The target is a LytTR family transcriptional regulator from Spirosoma: MYMKKNLPKKQGIKHFEPHSVLYLTGDANYSRIHLLNGKVFLSSYNLKWFAQKWPSFLRLHKQALVNPAYVHHLSVAPTLQSASYVVMQDQVQLPISRRRVSGIVYHFRQV

The starting binder is a nanobody: EVQLVESGGGLVQAGGSLRLSCVASGINVRNRIMAWYRQPPGNERDWVATIFRTVLEYADSVKGRFTVSRDNAKNTLYLQMNSLEPEDTATYYCWDLRTKIWGQGTLVTVSS

Backbone model:
């Protein structure tokens, strides 16, 4: 089990403006917030909480939540054996759960 | 090969202005997340500003004094620095989020 050794001191909950956020990763217990400036912050709030706070963000699977404004492109699988991915502006590839692929593809066609 | 080359640094008196340039090669600055960082003497590299399309972000310490911009035709990123203070003394670096490539840096010294 991974543990963060340098937990932030809480003087108040740090507010992140959604336009500063590329994507979030994590699980039921925490989130990693990946910022435009390349920094990563650890939050004790989980992805579900952030998805409710920022409804414009797209949930790719249980461990990834992305700001669609910073998607570079989609890599949609041509076969059943391959995963589909969102490729972010920092080149990170984040898989899309099978059940969410059609909704994600539809979202980017509307632009 | 990707290269970022900063220029425009120098010695300036407090209250003065400088414009830094970052000429890119091997990448196109258009439609990329790019940033300026600075490293004060004896300190860690600090974020200064980020640009992506119309999105501009600034560190609190430079808001209202610094402006990041880009010229796509010249493949160049700019940092306009106004109302300079001695605390702005640092080596300034250009950075590309996608490749993680840094420039060589340009030294800015602000004297009182």
């Amino acid at each position: 089990m991974y543990m963060k050794k340098n937990l932030p001191k809480k003087q108040g909950i740090k507010h992140f403006e959604p336009h500063s956020v590329l994507y979030l990763t994590g699980d039921a217990n925490y989130s990693r917030i990946h910022l435009l400036n390349g920094k990563v912050f650890l939050s004790s709030y989980n992805l579900k909480w952030f998805a409710q706070k920022w409804p414009s963000f797209l949930r790719l699977h249980k461990q990834a939540l992305v700001n669609p404004a910073y998607v570079h492109h989609l890599s949609v699988a041509p076969t059943l054996q391959s995963a589909s991915y969102v490729v972010m502006q920092d080149q990170v590839q984040l898989p899309i759960s099978r059940r969410r692929v059609s909704g994600i593809v539809y979202h980017f066609r509307q632009v | 090969e990707v290269q970022l080359v900063e220029s425009g640094g120098g010695l300036v008196q407090a209250g003065g202005s400088l414009r830094l340039s970052c000429v890119a090669s091997g990448i196109n600055v258009r439609n990329r997340i790019m940033a300026w960082y600075r490293q004060p003497p004896g300190n860690e590299r600090d974020w200064v500003a980020t640009i992506f399309r119309t999105v501009l972000e600034y560190a609190d310490s430079v808001k209202g004094r610094f402006t990041v911009s880009r010229d796509n035709a010249k493949n160049t990123l700019y940092l306009q620095m106004n109302s300079l203070e001695p605390e702005d003394t640092a080596t300034y670096y250009c950075w590309d989020l996608r490749t993680k490539i840094w420039g060589q840096g340009t030294l800015v010294t602000v004297s009182s």

Numbering runs sequentially along each chain, not by an antibody scheme. All structures and binding effects here are computed, not measured.

The site on the target combines hydrophobic Leu22, Leu36 and Tyr70 with polar residues such as His19, Asn37 and Gln89. The nanobody meets it with all three CDR loops, while its framework residues Tyr37 and Trp47 contact target Asn37. Every mutation is made in the binder, on the current lead, the best design so far.

What happens with valine in place of Ile33 and leucine in place of Phe52? Ile33, in CDR1, rests against target Leu36 and Gln89, and Phe52, in CDR2, against Tyr70 and Gln89.

Result: Predicted binding is stronger, and this mutant becomes the current lead. Val33 meets target Tyr70 and Gln89, while Leu52 only grazes Ala69 and Gln89. The binder shifts, bringing its Trp47 onto target Glu17 and His19 and costing its Glu57 two hydrogen bonds. The smaller pair may allow a better seating.

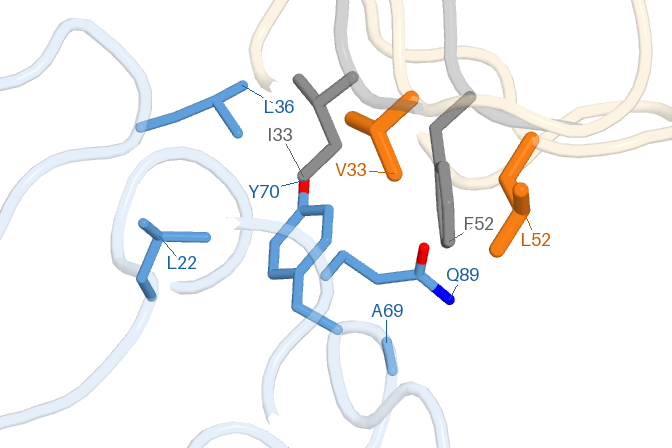
Valine in place of Ile33 and leucine in place of Phe52 near target Tyr70 and Gln89, with old side chains gray, new ones orange and target residues blue. Only one of the repeated predictions is pictured each time, with dashes for its possible hydrogen bonds; some don't hold up in repeat predictions, and the text doesn't count them.

What about isoleucine in place of Val33, phenylalanine in place of Leu52, lysine in place of Arg53 and aspartate in place of Glu57? The first two restore the original residues. In CDR2, Arg53 has no lasting contact and Glu57 touches target His19.

Result: The mutant ranks lower. Asp57 hydrogen-bonds to target His19 and Ser20, but the binder shifts and its Trp47 leaves Glu17, His19 and Ser20. That seating may matter more than the added bonds.

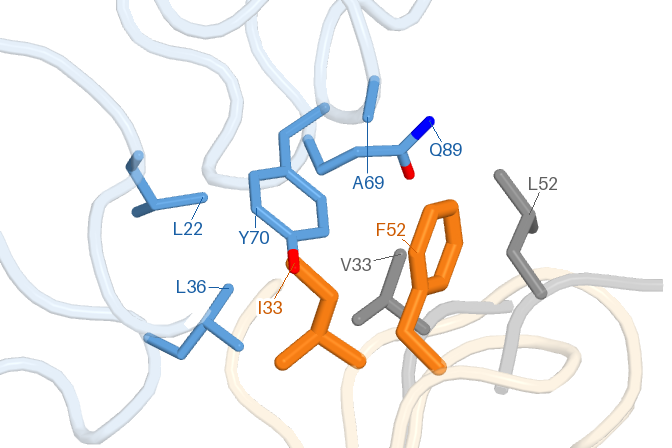
Isoleucine in place of Val33 and phenylalanine in place of Leu52, near target Leu36, Tyr70 and Gln89.

How does leucine in place of Trp95 fare? This CDR3 tryptophan hydrogen-bonds to the backbone of target Leu36 and lies against Asn37.

Result: It is expected to hurt badly, and the binder can no longer be placed reliably. Leucine is smaller and cannot donate that bond, losses this lead apparently cannot absorb.

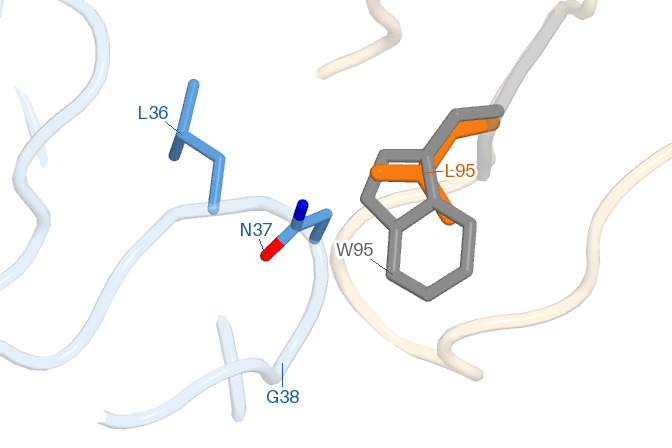
Leucine in place of Trp95, beside target Leu36, Asn37 and Gly38.

What if we combine isoleucine in place of Val33, aspartate in place of Leu56, glutamate in place of Trp95 and asparagine in place of Leu97? Val33 touches target Tyr70 and Gln89, Trp95 meets Leu36 and Asn37, and Leu56, in CDR2, has no steady partner. Leu97, in CDR3, covers target Leu22, Leu36, Gln89 and Asp90.

Result: Predicted binding is far weaker, with no dependable model of the complex. Polar groups may suit the target's leucines poorly, though no single mutation can be blamed.

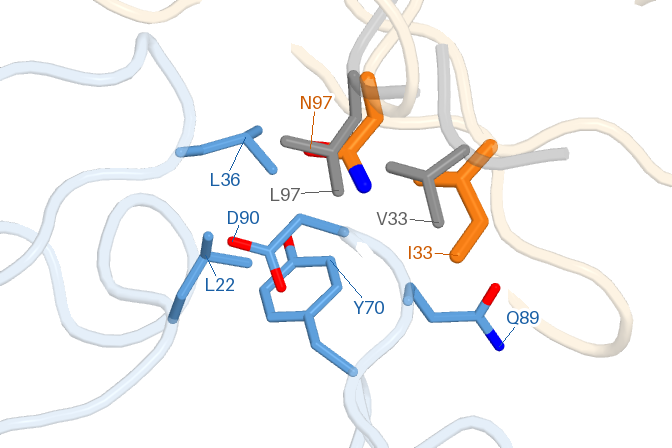
Asparagine in place of Leu97 and isoleucine in place of Val33, overlaid on the lead's pose near target Leu22, Leu36 and Tyr70.

What do leucine in place of Met34, in CDR1, and proline in place of Arg53 do? Neither original residue keeps a contact with the target.

Result: The mutant ranks far lower. The new residues also stay clear, and binder Glu57 even gains a hydrogen bond to target His19, so the contacts offer no explanation. A change in loop shape or internal packing is possible.

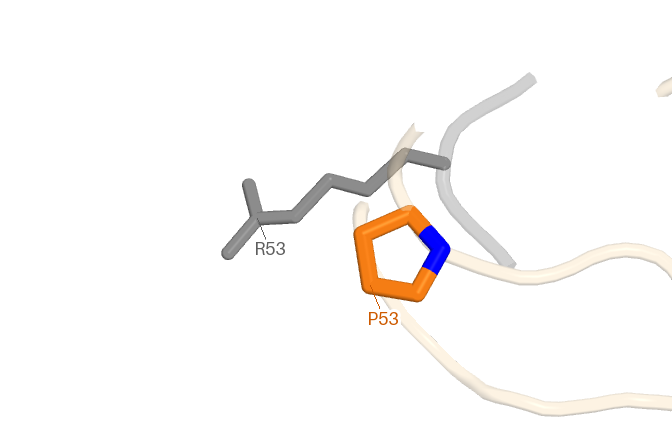
Proline in place of Arg53, with no target residue near enough to draw.

And glycine in place of Leu97, the side chain that covers target Leu22, Leu36, Gln89 and Asp90?

Result: This is expected to be a much weaker binder, and its position on the target is uncertain. With the rest of this lead unchanged, glycine may leave a gap or loosen CDR3.

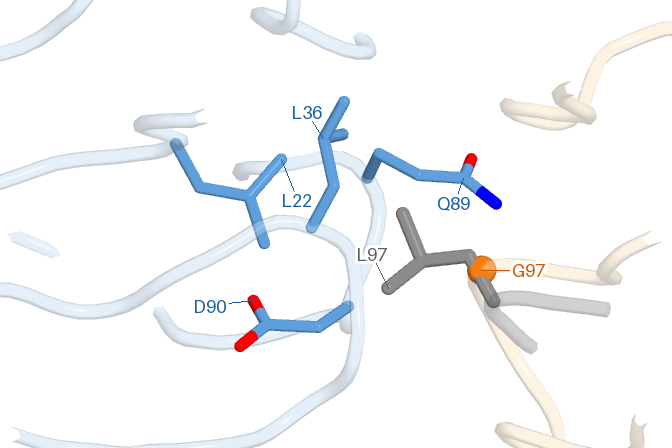
Glycine in place of Leu97, near target Leu22, Leu36, Gln89 and Asp90.

What comes of phenylalanine in place of Glu57, which leans on target His19?

Result: The mutation is predicted to stabilize the complex and is carried forward. Phe57 keeps target His19 and adds Ala69, plausibly because a flat ring offers more packing surface. In the binder's framework, Glu44 gains a salt bridge to target Lys14, and Asp60 reaches target Glu17.

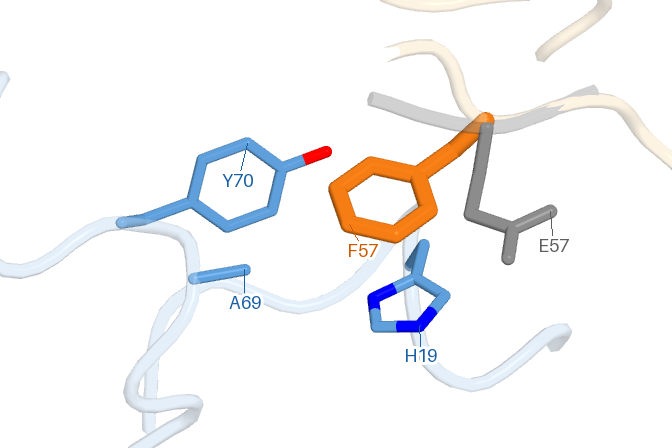
Phenylalanine in place of Glu57, beside target His19, Ala69 and Tyr70.

What should we expect from threonine in place of Leu56, tyrosine in place of Phe57, leucine in place of Trp95 and glycine in place of Leu97? Leu56 has no regular partner, Phe57 touches target His19 and Ala69, and the two CDR3 residues cover the patch around target Leu36.

Result: Predicted binding is stronger, and all four mutations enter the current lead. Tyr57 keeps the ring's contacts, Thr56 stays free, Leu95 sits on target Leu36 and Asn37, and Gly97 brushes Leu36 and Asp90. Binder Val33, Ala59 and Arg98 gain target Leu36, Glu17 and Gln91, respectively. Each CDR3 mutation ranks far lower alone on the earlier lead, so the two may repack together or depend on the changes in CDR2.

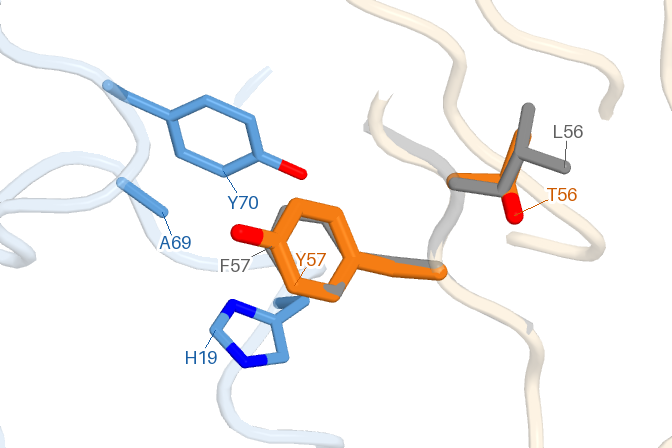
Tyrosine in place of Phe57 and threonine in place of Leu56, near target His19, Ala69 and Tyr70.

How about threonine in place of Val33 and tyrosine in place of Arg98? Val33 now touches target Leu36, Tyr70 and Gln89, and Arg98, in CDR3, touches Gln91.

Result: The pair is expected to hurt greatly. Thr33 hydrogen-bonds to target Gln89 but loses Leu36, while Tyr98 retains Gln91. The cost could lie in a hydroxyl among hydrophobic neighbors or in the lost positive charge.

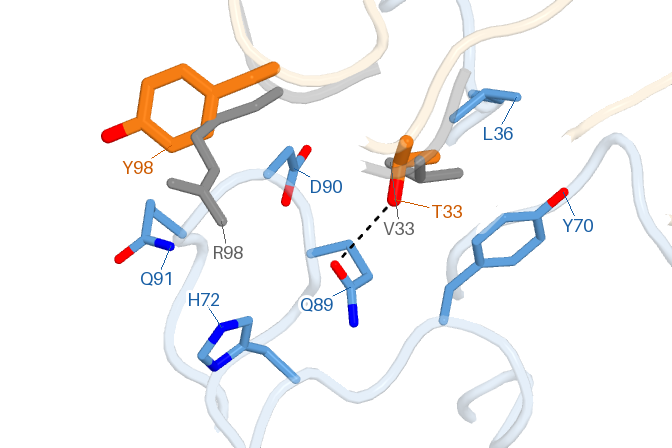
Threonine in place of Val33 and tyrosine in place of Arg98, near target Leu36, Gln89 and Gln91.

What follows from lysine in place of Thr50, proline in place of Leu52, serine in place of Tyr57 and leucine in place of Arg98? Thr50, in CDR2, hydrogen-bonds to target Tyr70. The others touch target Gln89, His19 with Ala69, and Gln91, in that order.

Result: The mutant ranks far lower, and no trustworthy binding arrangement emerges. Changing three CDR2 contacts at once probably disrupts that face.

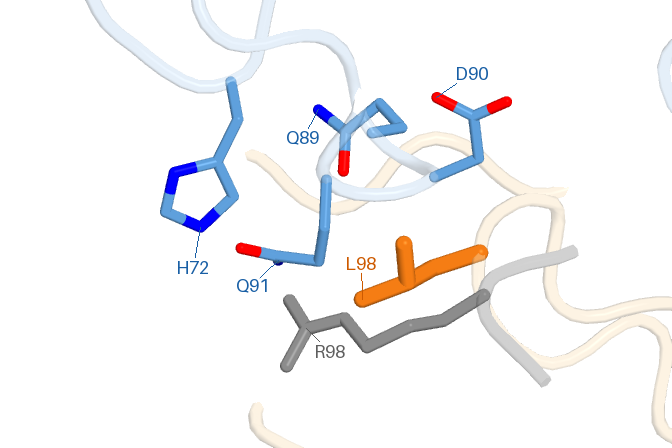
Leucine in place of Arg98, near target His72, Asp90 and Gln91.

What does leucine in place of Tyr57 do, where the ring lies against target His19 and Ala69?

Result: Predicted binding is much weaker. Leu57 keeps target His19 but trades Ala69 for Tyr70, and binder Val33 loses target Leu36. Hydrophobic character alone seems insufficient here.

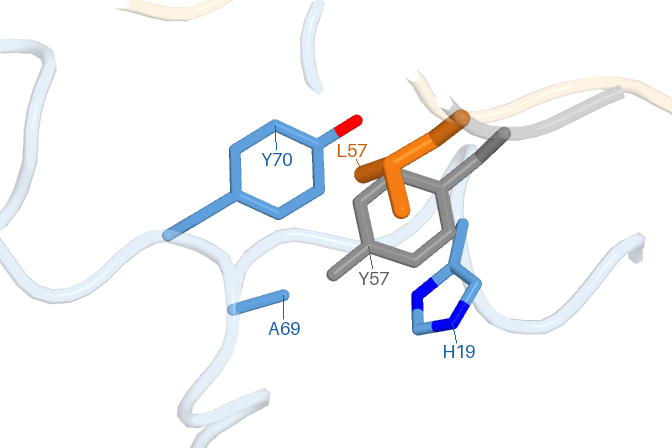
Leucine in place of Tyr57, beside target His19, Ala69 and Tyr70.

What of glycine in place of Lys100? This CDR3 lysine hydrogen-bonds to the backbone of target Leu36, touches Gly38 and forms a salt bridge with Asp90.

Result: The mutation is predicted to destabilize the complex. Gly100 holds none of these contacts, and losing the charge pair and the backbone bond is the likely cost.

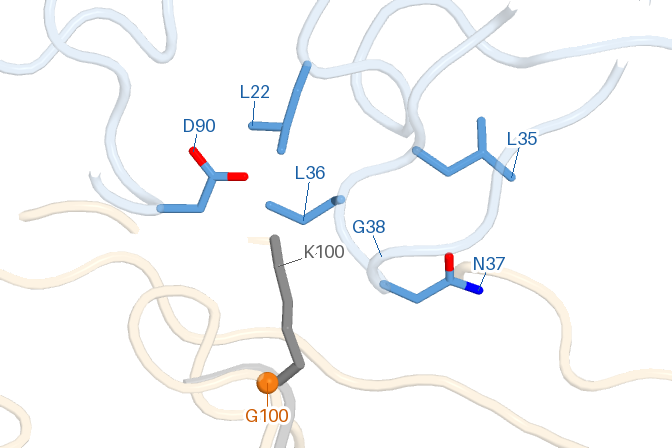
Glycine in place of Lys100, near target Leu36, Gly38 and Asp90.

Suppose two starting residues return, with glutamate in place of Tyr57 and tryptophan in place of Leu95? Tyr57 contacts target His19 and Ala69, and Leu95 contacts Leu36 and Asn37.

Result: This is expected to be a far weaker binder, with no reliable placement. The ring at 57 is gone, and Trp95 is again paired with Gly97, as in an earlier low-ranking mutant. Either could contribute.

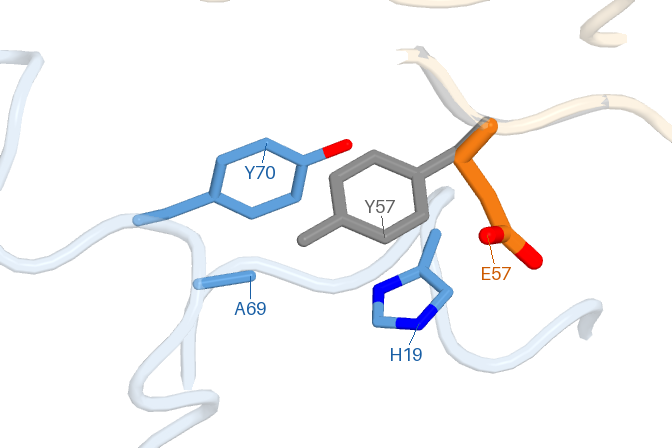
Glutamate in place of Tyr57, overlaid on the lead's pose near target His19, Ala69 and Tyr70.

How do methionine in place of Leu52 and tyrosine in place of Ala59 fare? These CDR2 residues touch target Gln89 and Glu17, respectively.

Result: The mutant ranks much lower. Met52 moves to target Ala69 and Tyr70, and Tyr59 hardly reaches Glu17. Binder Tyr37 loses its hydrogen bond to target Asn37, and binder Glu44 its salt bridge, so added bulk may be displacing the framework.

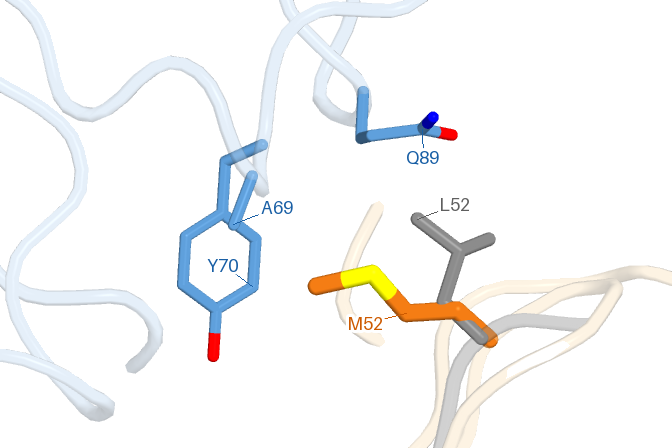
Methionine in place of Leu52, near target Ala69, Tyr70 and Gln89.

What if tyrosine in place of Ala59 comes with threonine in place of Leu52, glutamine in place of Tyr57 and leucine in place of Arg98? Between them, the old residues touch target Glu17, Gln89, His19, Ala69 and Gln91.

Result: Predicted binding is far weaker. Thr52 meets target Tyr70, Gln57 holds only His19, and Leu98 adds Asp90. Tyr59 again skims target Glu17 and the same framework bonds vanish, which casts suspicion on it without isolating it.

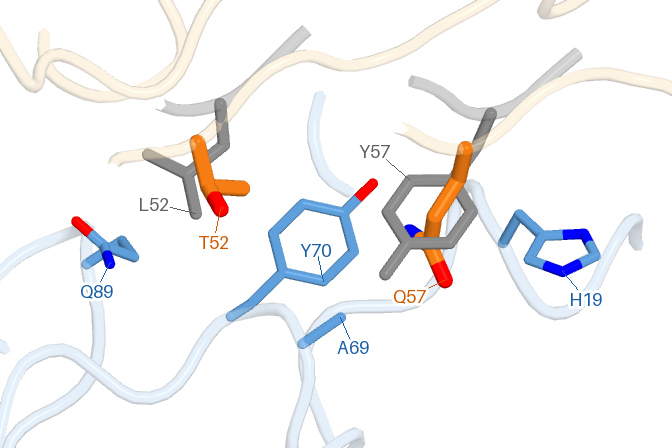
Glutamine in place of Tyr57 and threonine in place of Leu52, near target His19, Tyr70 and Gln89.

What happens with valine in place of Asn31 and valine in place of Leu95? Asn31, in CDR1, has no persistent contact, whereas Leu95 rests on target Leu36 and Asn37.

Result: Together they are expected to hurt severely, leaving the binding geometry unresolved. Valine may be too short at 95, though an effect on CDR1 cannot be excluded.

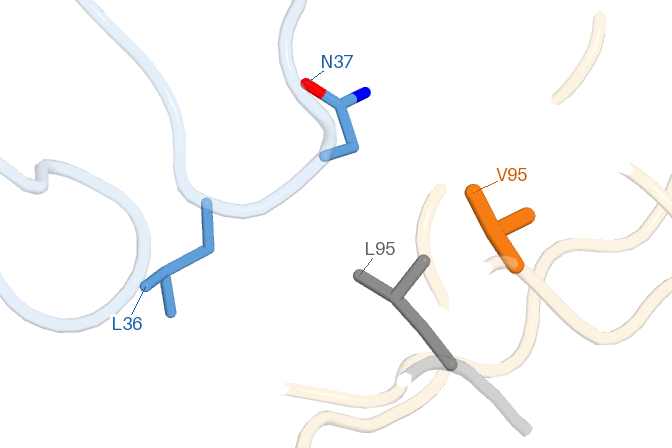
Valine in place of Leu95, beside target Leu36 and Asn37.

How does isoleucine in place of Tyr57 suit the ring's partners, target His19 and Ala69?

Result: The mutant ranks far lower. Ile57 touches only target His19, and binder Val33 loses target Leu36 and Tyr70. As with leucine, a branched chain seems a poor substitute for a ring.

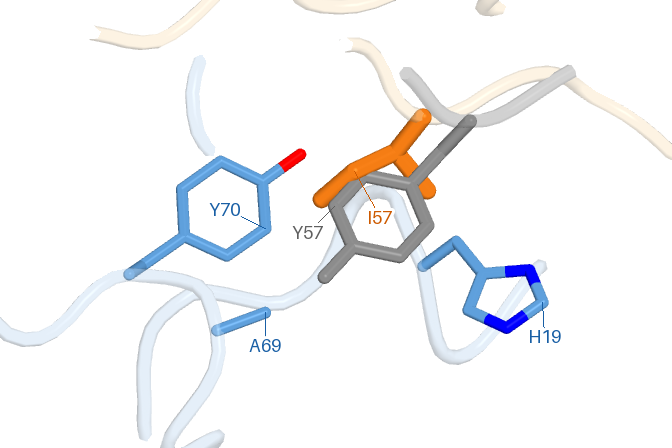
Isoleucine in place of Tyr57, beside target His19, Ala69 and Tyr70.

What about positive charges, with arginine in place of Tyr57 and lysine in place of Leu95? Tyr57 lies on target His19 and Ala69, and Leu95 on Leu36 and Asn37.

Result: The pair is predicted to destabilize the complex greatly, and the binder finds no convincing position. Charged groups are costly to shield from water, which may make them unsuitable at these packing sites.

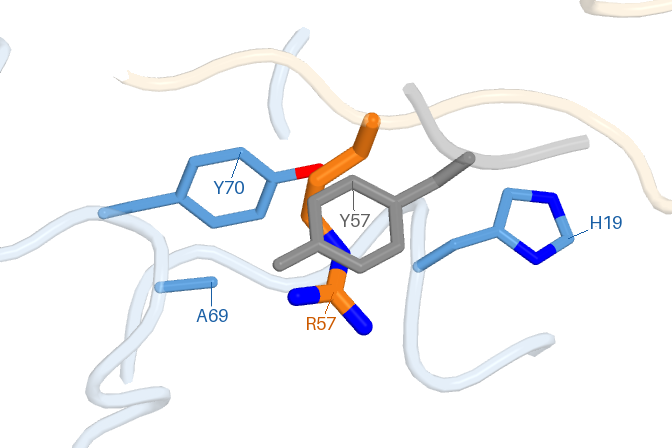
Arginine in place of Tyr57, near target His19, Ala69 and Tyr70.

The best design overall carries Val33, Leu52, Thr56, Tyr57, Leu95 and Gly97, and is expected to be a far stronger binder than the start: EVQLVESGGGLVQAGGSLRLSCVASGINVRNRVMAWYRQPPGNERDWVATILRTVTYYADSVKGRFTVSRDNAKNTLYLQMNSLEPEDTATYYCLDGRTKIWGQGTLVTVSS

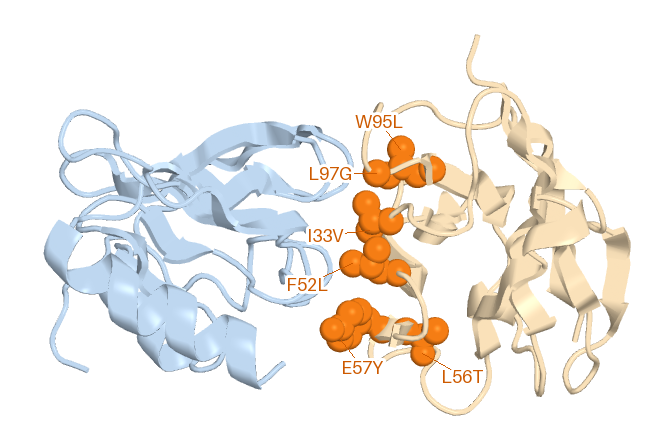
The final complex, with the target pale blue, the binder pale orange and side chains that differ from the start as orange spheres.

So what does this target want? The predictions most clearly favor an aromatic ring at binder position 57, against target His19 and Ala69, and lysine at 100, paired with target Asp90. They also favor modest hydrophobic side chains at 33 and 52, around target Leu36, Tyr70 and Gln89. Leucine at 95 and glycine at 97 are favored only in combination, alongside Thr56 and Tyr57.

In the modelled interface, binder Thr50 hydrogen-bonds to target Tyr70 and Arg98 meets Gln91. The binder's framework contributes too: Tyr37 and Trp102 contact target Asn37, Trp47 covers Glu17, His19 and Ser20, and acidic Glu44 and Asp46 pair with Lys14.

The predictions argue against branched aliphatic residues at 57 and against removing the side chain at 100. Less certainly, since these come with other mutations, they disfavor a polar residue at 33, bulk at 59, charge at 95 and proline in CDR2.